# Mutating a nanobody against Streptomyces acyl carrier protein

The target is acyl carrier protein from Streptomyces: MNTDAVTARVLDFIRTEFLWSDEDRAIDAATPLLEWGIIDSLRIALLQAFILNEWDVSVPTARIDAKNFKNAASIAAMICELEQETVR

The starting nanobody and first template, numbered sequentially along the chain: DVQLVESGGGSVQAGGSLRLSCAASGKDLSSYNMGWFRQAPGKEREGVAAGSWTSSDTYYADSVKGRFTVSLDNAENTVYLQMNSLKPEDTALYYCAAAPRGIGLEQFPPFVLYWGQGTQVTVSS

Predicted structure:
Amino acid sequence: MNTDAVTARVLDFIRTEFLWSDEDRAIDAATPLLEWGIIDSLRIALLQAFILNEWDVSVPTARIDAKNFKNAASIAAMICELEQETVR
Amino acid sequence: DVQLVESGGGSVQAGGSLRLSCAASGKDLSSYNMGWFRQAPGKEREGVAAGSWTSSDTYYADSVKGRFTVSLDNAENTVYLQMNSLKPEDTALYYCAAAPRGIGLEQFPPFVLYWGQGTQVTVSS
């Protein structure tokens, strides 16, 4: 799984579903999603659904924390790690 | 960066009261949900109380309900924990914590972004 490609897909989802202005959509892989309020408890649930639909990856409750959801790069790294753990 | 500094700890006899304060520097605390945690020697850190700036929502551990009250003072950028009817089992190091405002109080611990250094509370029988 290509982490850069996963990051790009995560960013695209966030831009499309959570952000409405061109200024807001100027986020990048390091933008602090939690601290800036771009994602919240509801939007984390929407991200989990997106991740399951896109990569067939179920995010365990133990991974739902500030470290993994800090920014798009962290989310992508988590997806790649979970994909490797669940692949046969 | 946010620095959280707790104060108001000390020694008190059982049945007594203490008021802890948590002051912040660097950022406005109203952008965060605020919580209090404690850790007794040989035990894991546990959540005690949490509050939200934007709602009347509060959370209290069962062991402290009715005795402890969390409050937030926007003007002073400070969070308080009023502790009444203190018991020896309340003896612990008490920490202030900040988490993103959008995270629900029941999901607070894994989302803590900033921790204070702690203030000691000792309750003697």

Every structure and binding outcome here is a computed prediction, and nothing has been measured.

Mutant 1. Does Y32->R give the binder better predicted affinity than the template has? Prediction: no, far poorer affinity. Binder Y32, in the CDR1 loop, hydrogen-bonds to E35 on a target helix. Arginine could in principle pair with that glutamate, but the mutant has no reliable pose, so a complementary charge appears insufficient in this setting.

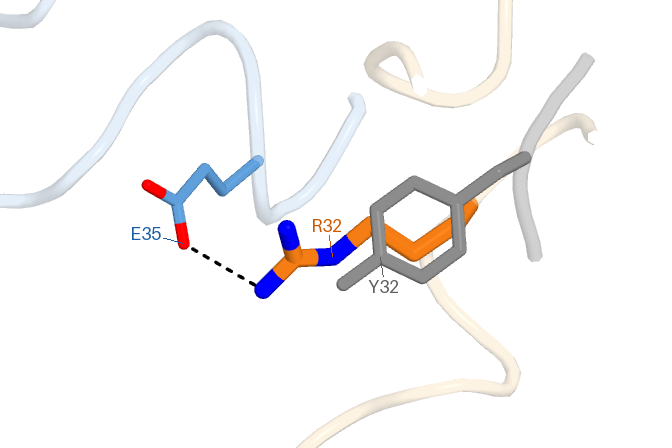
Y32->R beside target E35, with the old side chain gray, the new one orange and the target residue blue. Here and below, any dashes link polar atoms that lie close in one sampled model; the text follows the consensus of the predictions, so the two can differ.

Mutant 2. Does Y32->R + Y114->H make this a better binder? Prediction: no, a much worse one. Both tyrosines hydrogen-bond to target E35, with Y114 reaching it from the binder's CDR3 loop. Replacing them leaves the binder's placement uncertain. Y32->R does similar damage alone, so the histidine's effect is unknown.

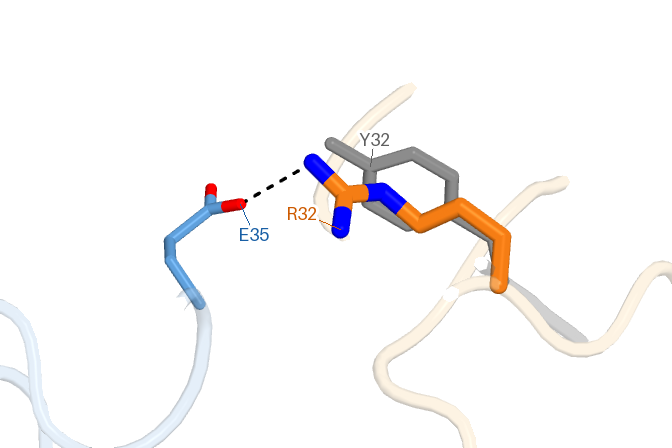
The Y32->R mutation of this pair, shown with target E35.

Mutant 3. Can the I103->S + P110->I mutant out-bind the template? Prediction: no, it falls far short. In CDR3, I103 grazes target L34, D40, S41 and I44, while P110 rests against target D65 and shares a backbone hydrogen bond with A66. No convincing complex emerges, perhaps because the loop loses both a nonpolar side chain and proline's rigidity.

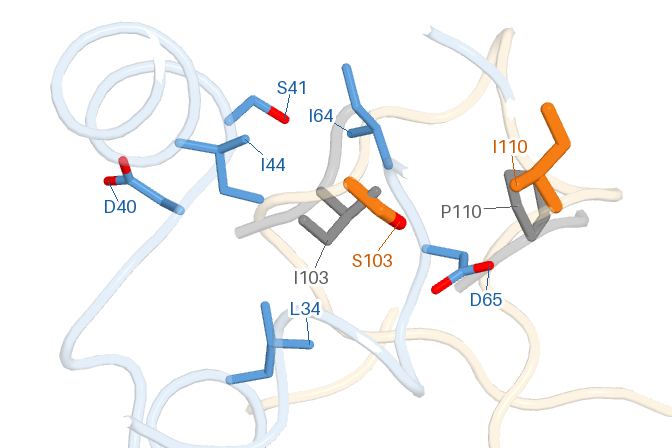
I103->S + P110->I laid onto the template's pose, near target L34, D40, S41, I44, I64 and D65.

Mutant 4. Could G104->L + F111->L give the binder a tighter hold on the target? Prediction: no, a looser hold. The backbone of binder G104 hydrogen-bonds to target S41, and F111, also in CDR3, nestles among target L34, I44, I64, D65 and A66. The mutant's pose is unresolved. Added bulk at 104 or the missing aromatic ring could be responsible.

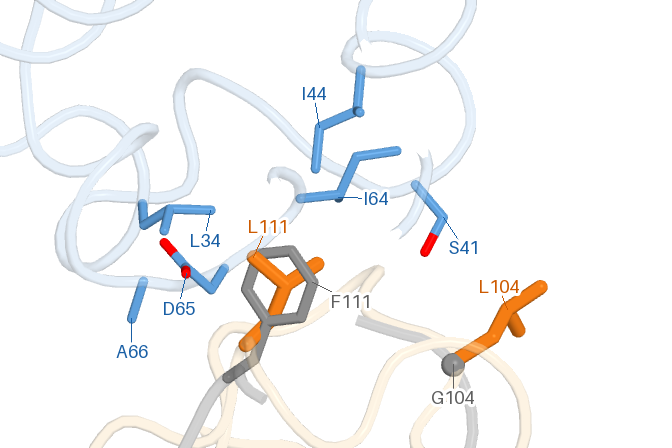
G104->L + F111->L with target L34, S41, I44, I64, D65 and A66.

Mutant 5. Does G102->R + I103->N render the binder less effective at binding? Prediction: yes, far less effective. Binder G102 hydrogen-bonds backbone to backbone with target S41, beside the light contacts of I103. Such a close approach may leave little room for arginine, but the mutant has no dependable pose, and the two effects cannot be separated here.

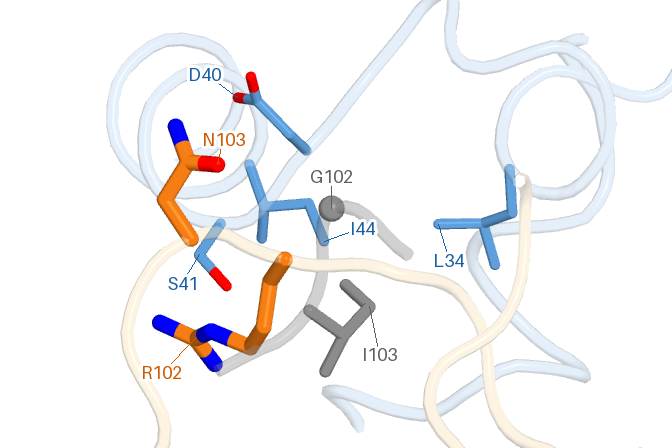
G102->R + I103->N laid onto the template's pose, with target L34, D40, S41 and I44.

Mutant 6. Does Y32->F + P100->Y improve on the template's predicted affinity? Prediction: no, much poorer affinity. Phenylalanine lacks the hydroxyl that tyrosine can offer target E35, and the second mutation puts a large ring where the compact P100 of CDR3 meets target L34. Either change might explain why the binder no longer settles into a clear position.

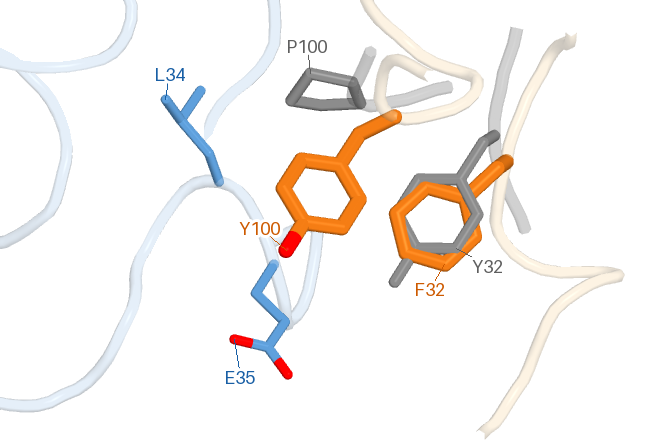
Y32->F + P100->Y next to target L34 and E35.

Mutant 7. Does F111->M make the nanobody a better binder? Prediction: no, a far worse one. Binder F111 lies in a largely hydrophobic patch that includes target L34, I44 and I64. Methionine is also hydrophobic, yet it gives no trustworthy pose, suggesting that the patch prefers a broad, rigid ring to a flexible chain.

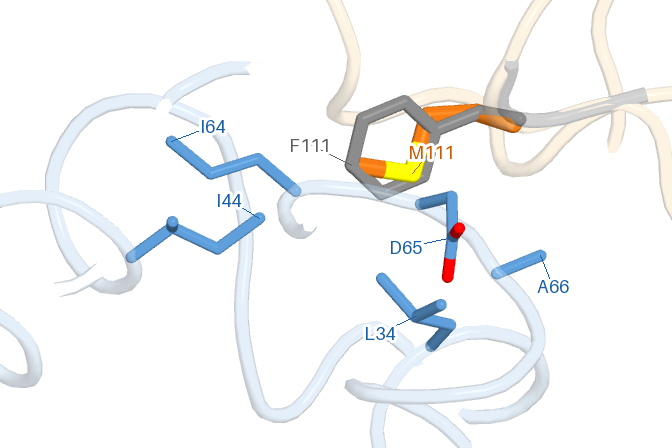
F111->M among target L34, I44, I64, D65 and A66.

Mutant 8. Can the Y32->T mutant out-bind the template? Prediction: no, it falls well short. Threonine keeps a hydroxyl but holds it much nearer the backbone. It probably cannot reach target E35 as tyrosine does, although the complex is too uncertain to confirm this.

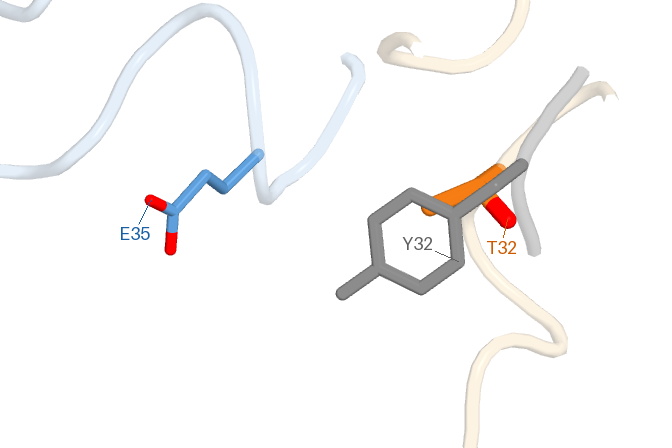
Y32->T alongside target E35.

Mutant 9. Could P100->M tighten the binder's hold? Prediction: no, a much looser hold. Binder P100 sits against target L34, and with methionine there is no well-defined binding position. Since methionine ought to suit a leucine neighbor chemically, proline may matter for the shape it imposes on CDR3.

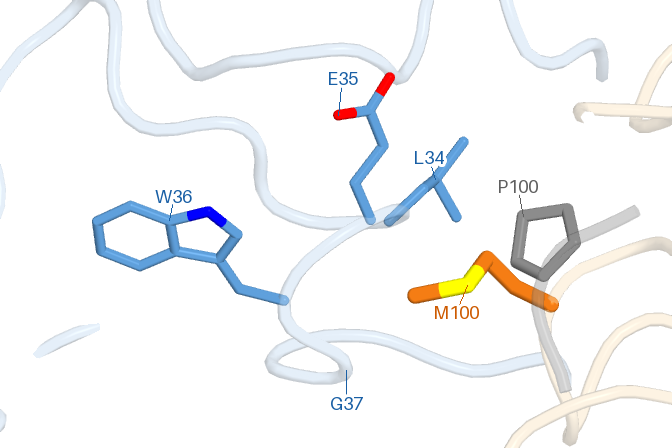
P100->M with target L34, E35, W36 and G37.

Mutant 10. Does I103->S alone render the binder less effective? Prediction: yes, far less effective. Binder I103 only brushes target L34, D40, S41 and I44, yet a small polar replacement leaves no credible pose. Those faint contacts hardly explain so large a loss. This mutation could account for mutant 3 by itself, leaving the effect of P110->I open.

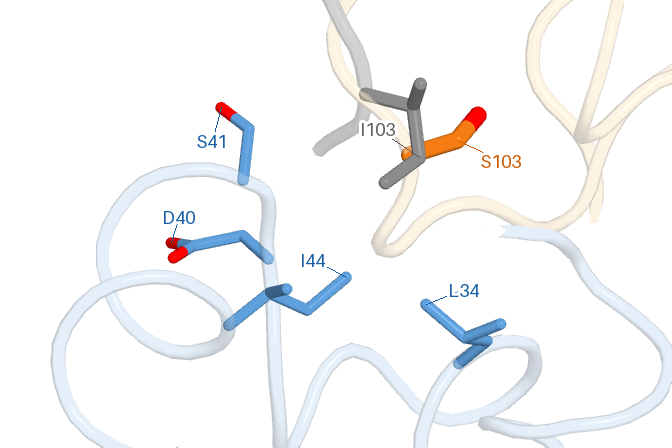
I103->S near target L34, D40, S41 and I44.

Mutant 11. Does Q107->L give better predicted affinity than the template has? Prediction: yes, better affinity. Q107 in CDR3 hydrogen-bonds to target S41, whereas leucine makes no consistent contact. Elsewhere, binder Y32 now presses against target E35, and binder K27 loses its salt bridge to that residue. The two lost polar contacts appear dispensable, though the exchange does not clearly explain the gain. This mutant becomes the template.

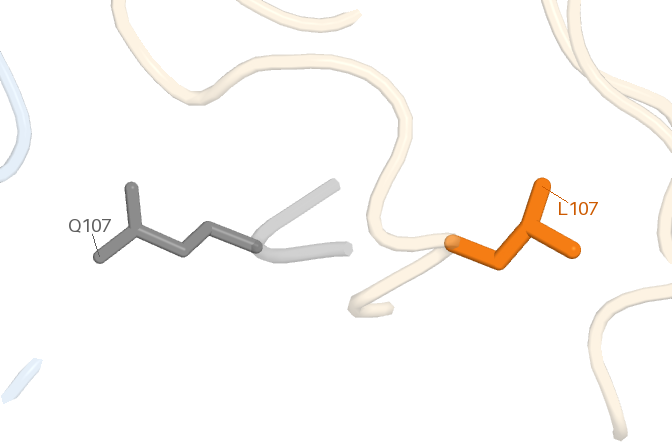
Q107->L with the old binder laid onto the new pose and no target residue close enough to draw.

Mutant 12. Does G102->R make the new template a better binder? Prediction: no, a much worse one. Glycine's backbone bonds to that of target S41, while the arginine mutant cannot be placed with confidence. With I103 intact this time, the loss points to position 102 itself, which probably needs glycine's small size or backbone freedom.

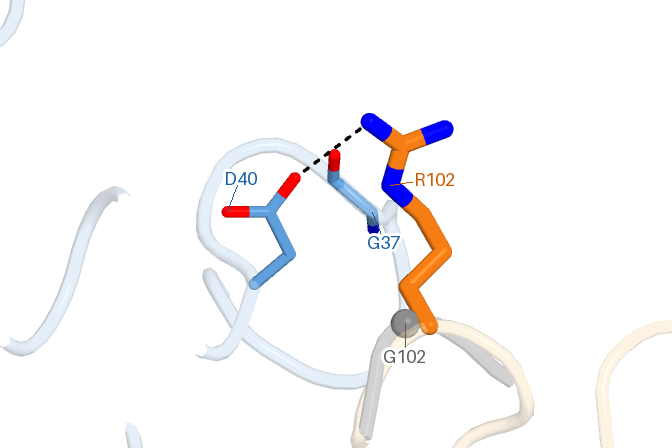
G102->R beside target G37 and D40.

Mutant 13. Can the F111->V mutant out-bind the template? Prediction: no, it falls far short. Valine is likely too small to span the target surface from L34 and I44 to A66 as phenylalanine does, and no stable pose is predicted. As with methionine, hydrophobicity alone seems inadequate.

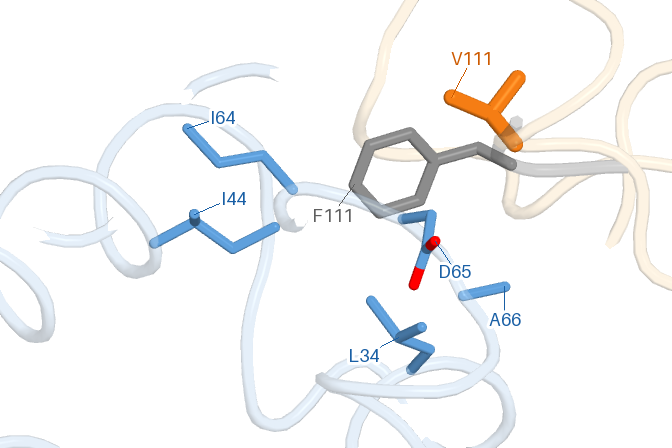
F111->V laid onto the template's pose, among target L34, I44, I64, D65 and A66.

Mutant 14. Could P109->F give the binder a tighter hold? Prediction: yes, a tighter hold. Neither residue at this CDR3 position keeps in contact with the target. However, binder I103 now leans on target D40, while binder Y32 loses its hydrogen bond and close packing with target E35. The benefit may be indirect, through a change in loop shape. P109->F joins Q107->L in the template.

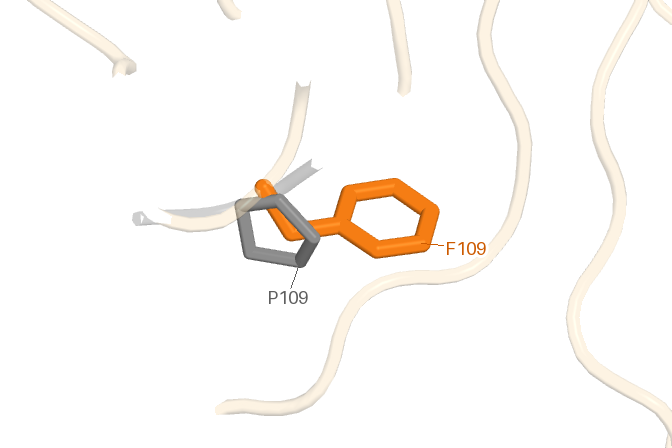
P109->F, with no target residue near enough to draw.

Mutant 15. Does Y32->R + R101->P render the binder less effective? Prediction: no, far more effective. Binder Y32 only skims target E35, but R32 forms a salt bridge with it. In CDR3, R101 has no lasting contact, but P101 fits against the same glutamate. Binder L107 also gains contact with target S41, and F111 with target F69. Given mutant 1, context evidently matters for arginine at 32: proline may brace the loop or remove a competing positive charge, and the two mutations already adopted may contribute. Both changes enter the template.

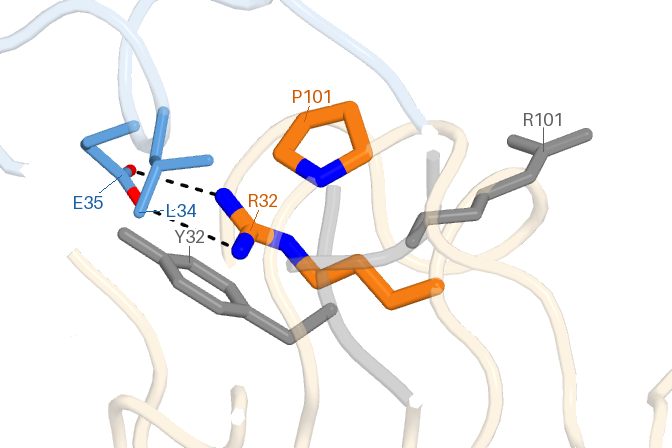
Y32->R + R101->P with target L34 and E35.

Mutant 16. Does P101->R + I103->F give better predicted affinity than the template has? Prediction: no, far poorer affinity. Binder P101 and I103 lie against target E35 and D40 respectively, and replacing them throws the pose into doubt. Arginines at both 32 and 101, as in mutants 1 and 2, may repel each other, but the bulkier ring at 103 could also be responsible.

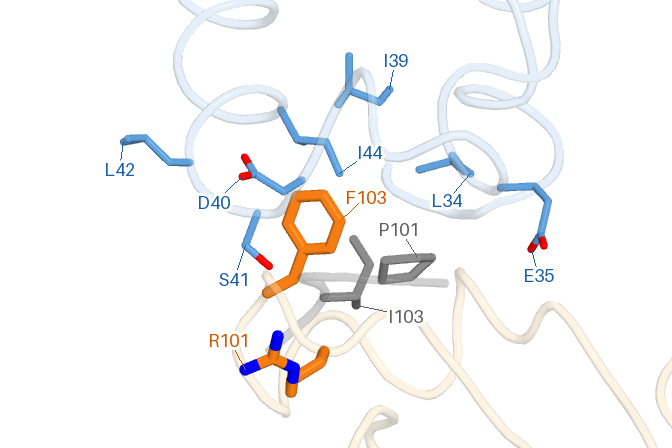
P101->R + I103->F laid onto the template's pose, near target residues including L34, E35, D40 and S41.

Mutant 17. Does P101->E make this a better binder? Prediction: no, a far worse one. Glutamate gives up proline's contact with target E35 and finds no steady partner. Binder L107 also loses target S41, and F111 loses target F69. These wider losses suggest that proline organizes CDR3, and a negative charge near E35 may add repulsion.

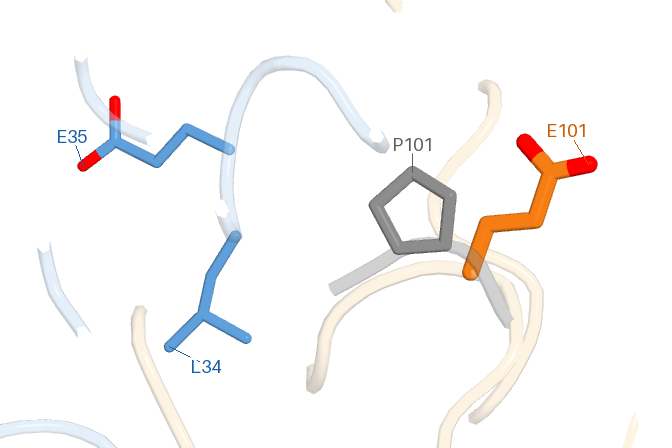
P101->E next to target L34 and E35.

Mutant 18. Can the R32->I + F111->M mutant out-bind the template? Prediction: no, it falls far short. Isoleucine loses the salt bridge to target E35, and binder P101 and Y114 lose their contacts there too. M111 touches the same target residues as F111. The contact changes point to the E35 site, but F111->M is harmful alone in mutant 7, so both mutations may contribute.

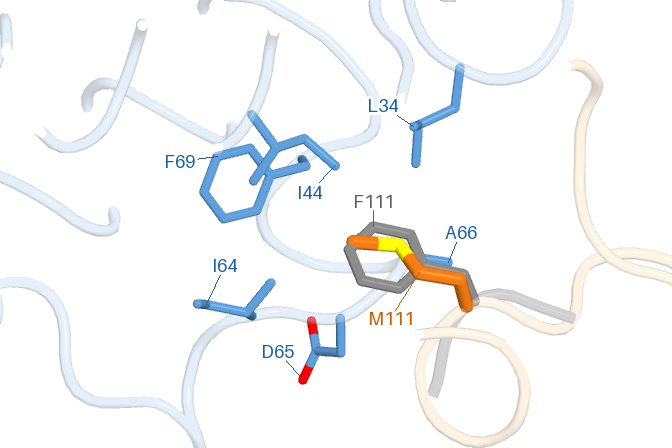
The F111->M mutation of this pair, among target L34, I44, I64, D65, A66 and F69.

The best design is mutant 15, which carries Y32->R + R101->P + Q107->L + P109->F and is predicted to bind far better than the starting nanobody: DVQLVESGGGSVQAGGSLRLSCAASGKDLSSRNMGWFRQAPGKEREGVAAGSWTSSDTYYADSVKGRFTVSLDNAENTVYLQMNSLKPEDTALYYCAAAPPGIGLELFFPFVLYWGQGTQVTVSS

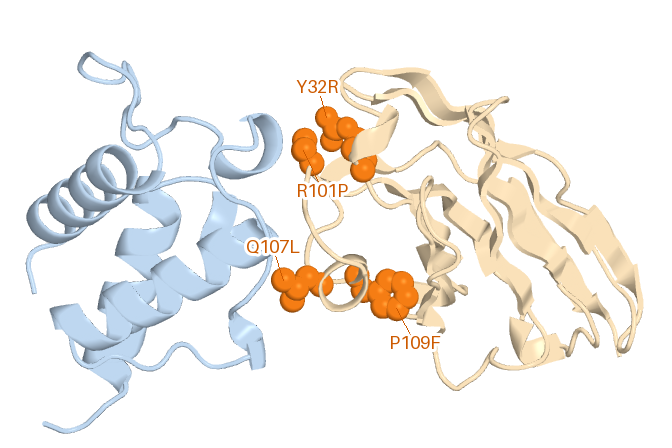
The final complex, with the target pale blue, the binder pale orange and side chains that differ from the start as orange spheres.

For this target, the predictions favor a binder that covers the hydrophobic patch and surrounds E35, mostly using CDR3. Phenylalanine at binder position 111 suits the patch around target L34, I44, I64 and F69, with binder P100 against L34 and P110 against D65 and A66. Around target E35, they favor binder R32 together with P101, supported by L113 and a hydrogen bond from Y114.

Near target D40 and S41, the preferred binder keeps glycines at 102 and 104 for backbone hydrogen bonds, with nonpolar isoleucine at 103 and leucine at 107. Phenylalanine at 109 also improves predicted binding despite having no steady contact of its own.

The predictions disfavor smaller or more flexible side chains at binder position 111, methionine at 100, glutamate at 101, arginine at 102 and serine at 103. They also disfavor every tested replacement of Y32 while R101 remains, so those two positions are best considered together.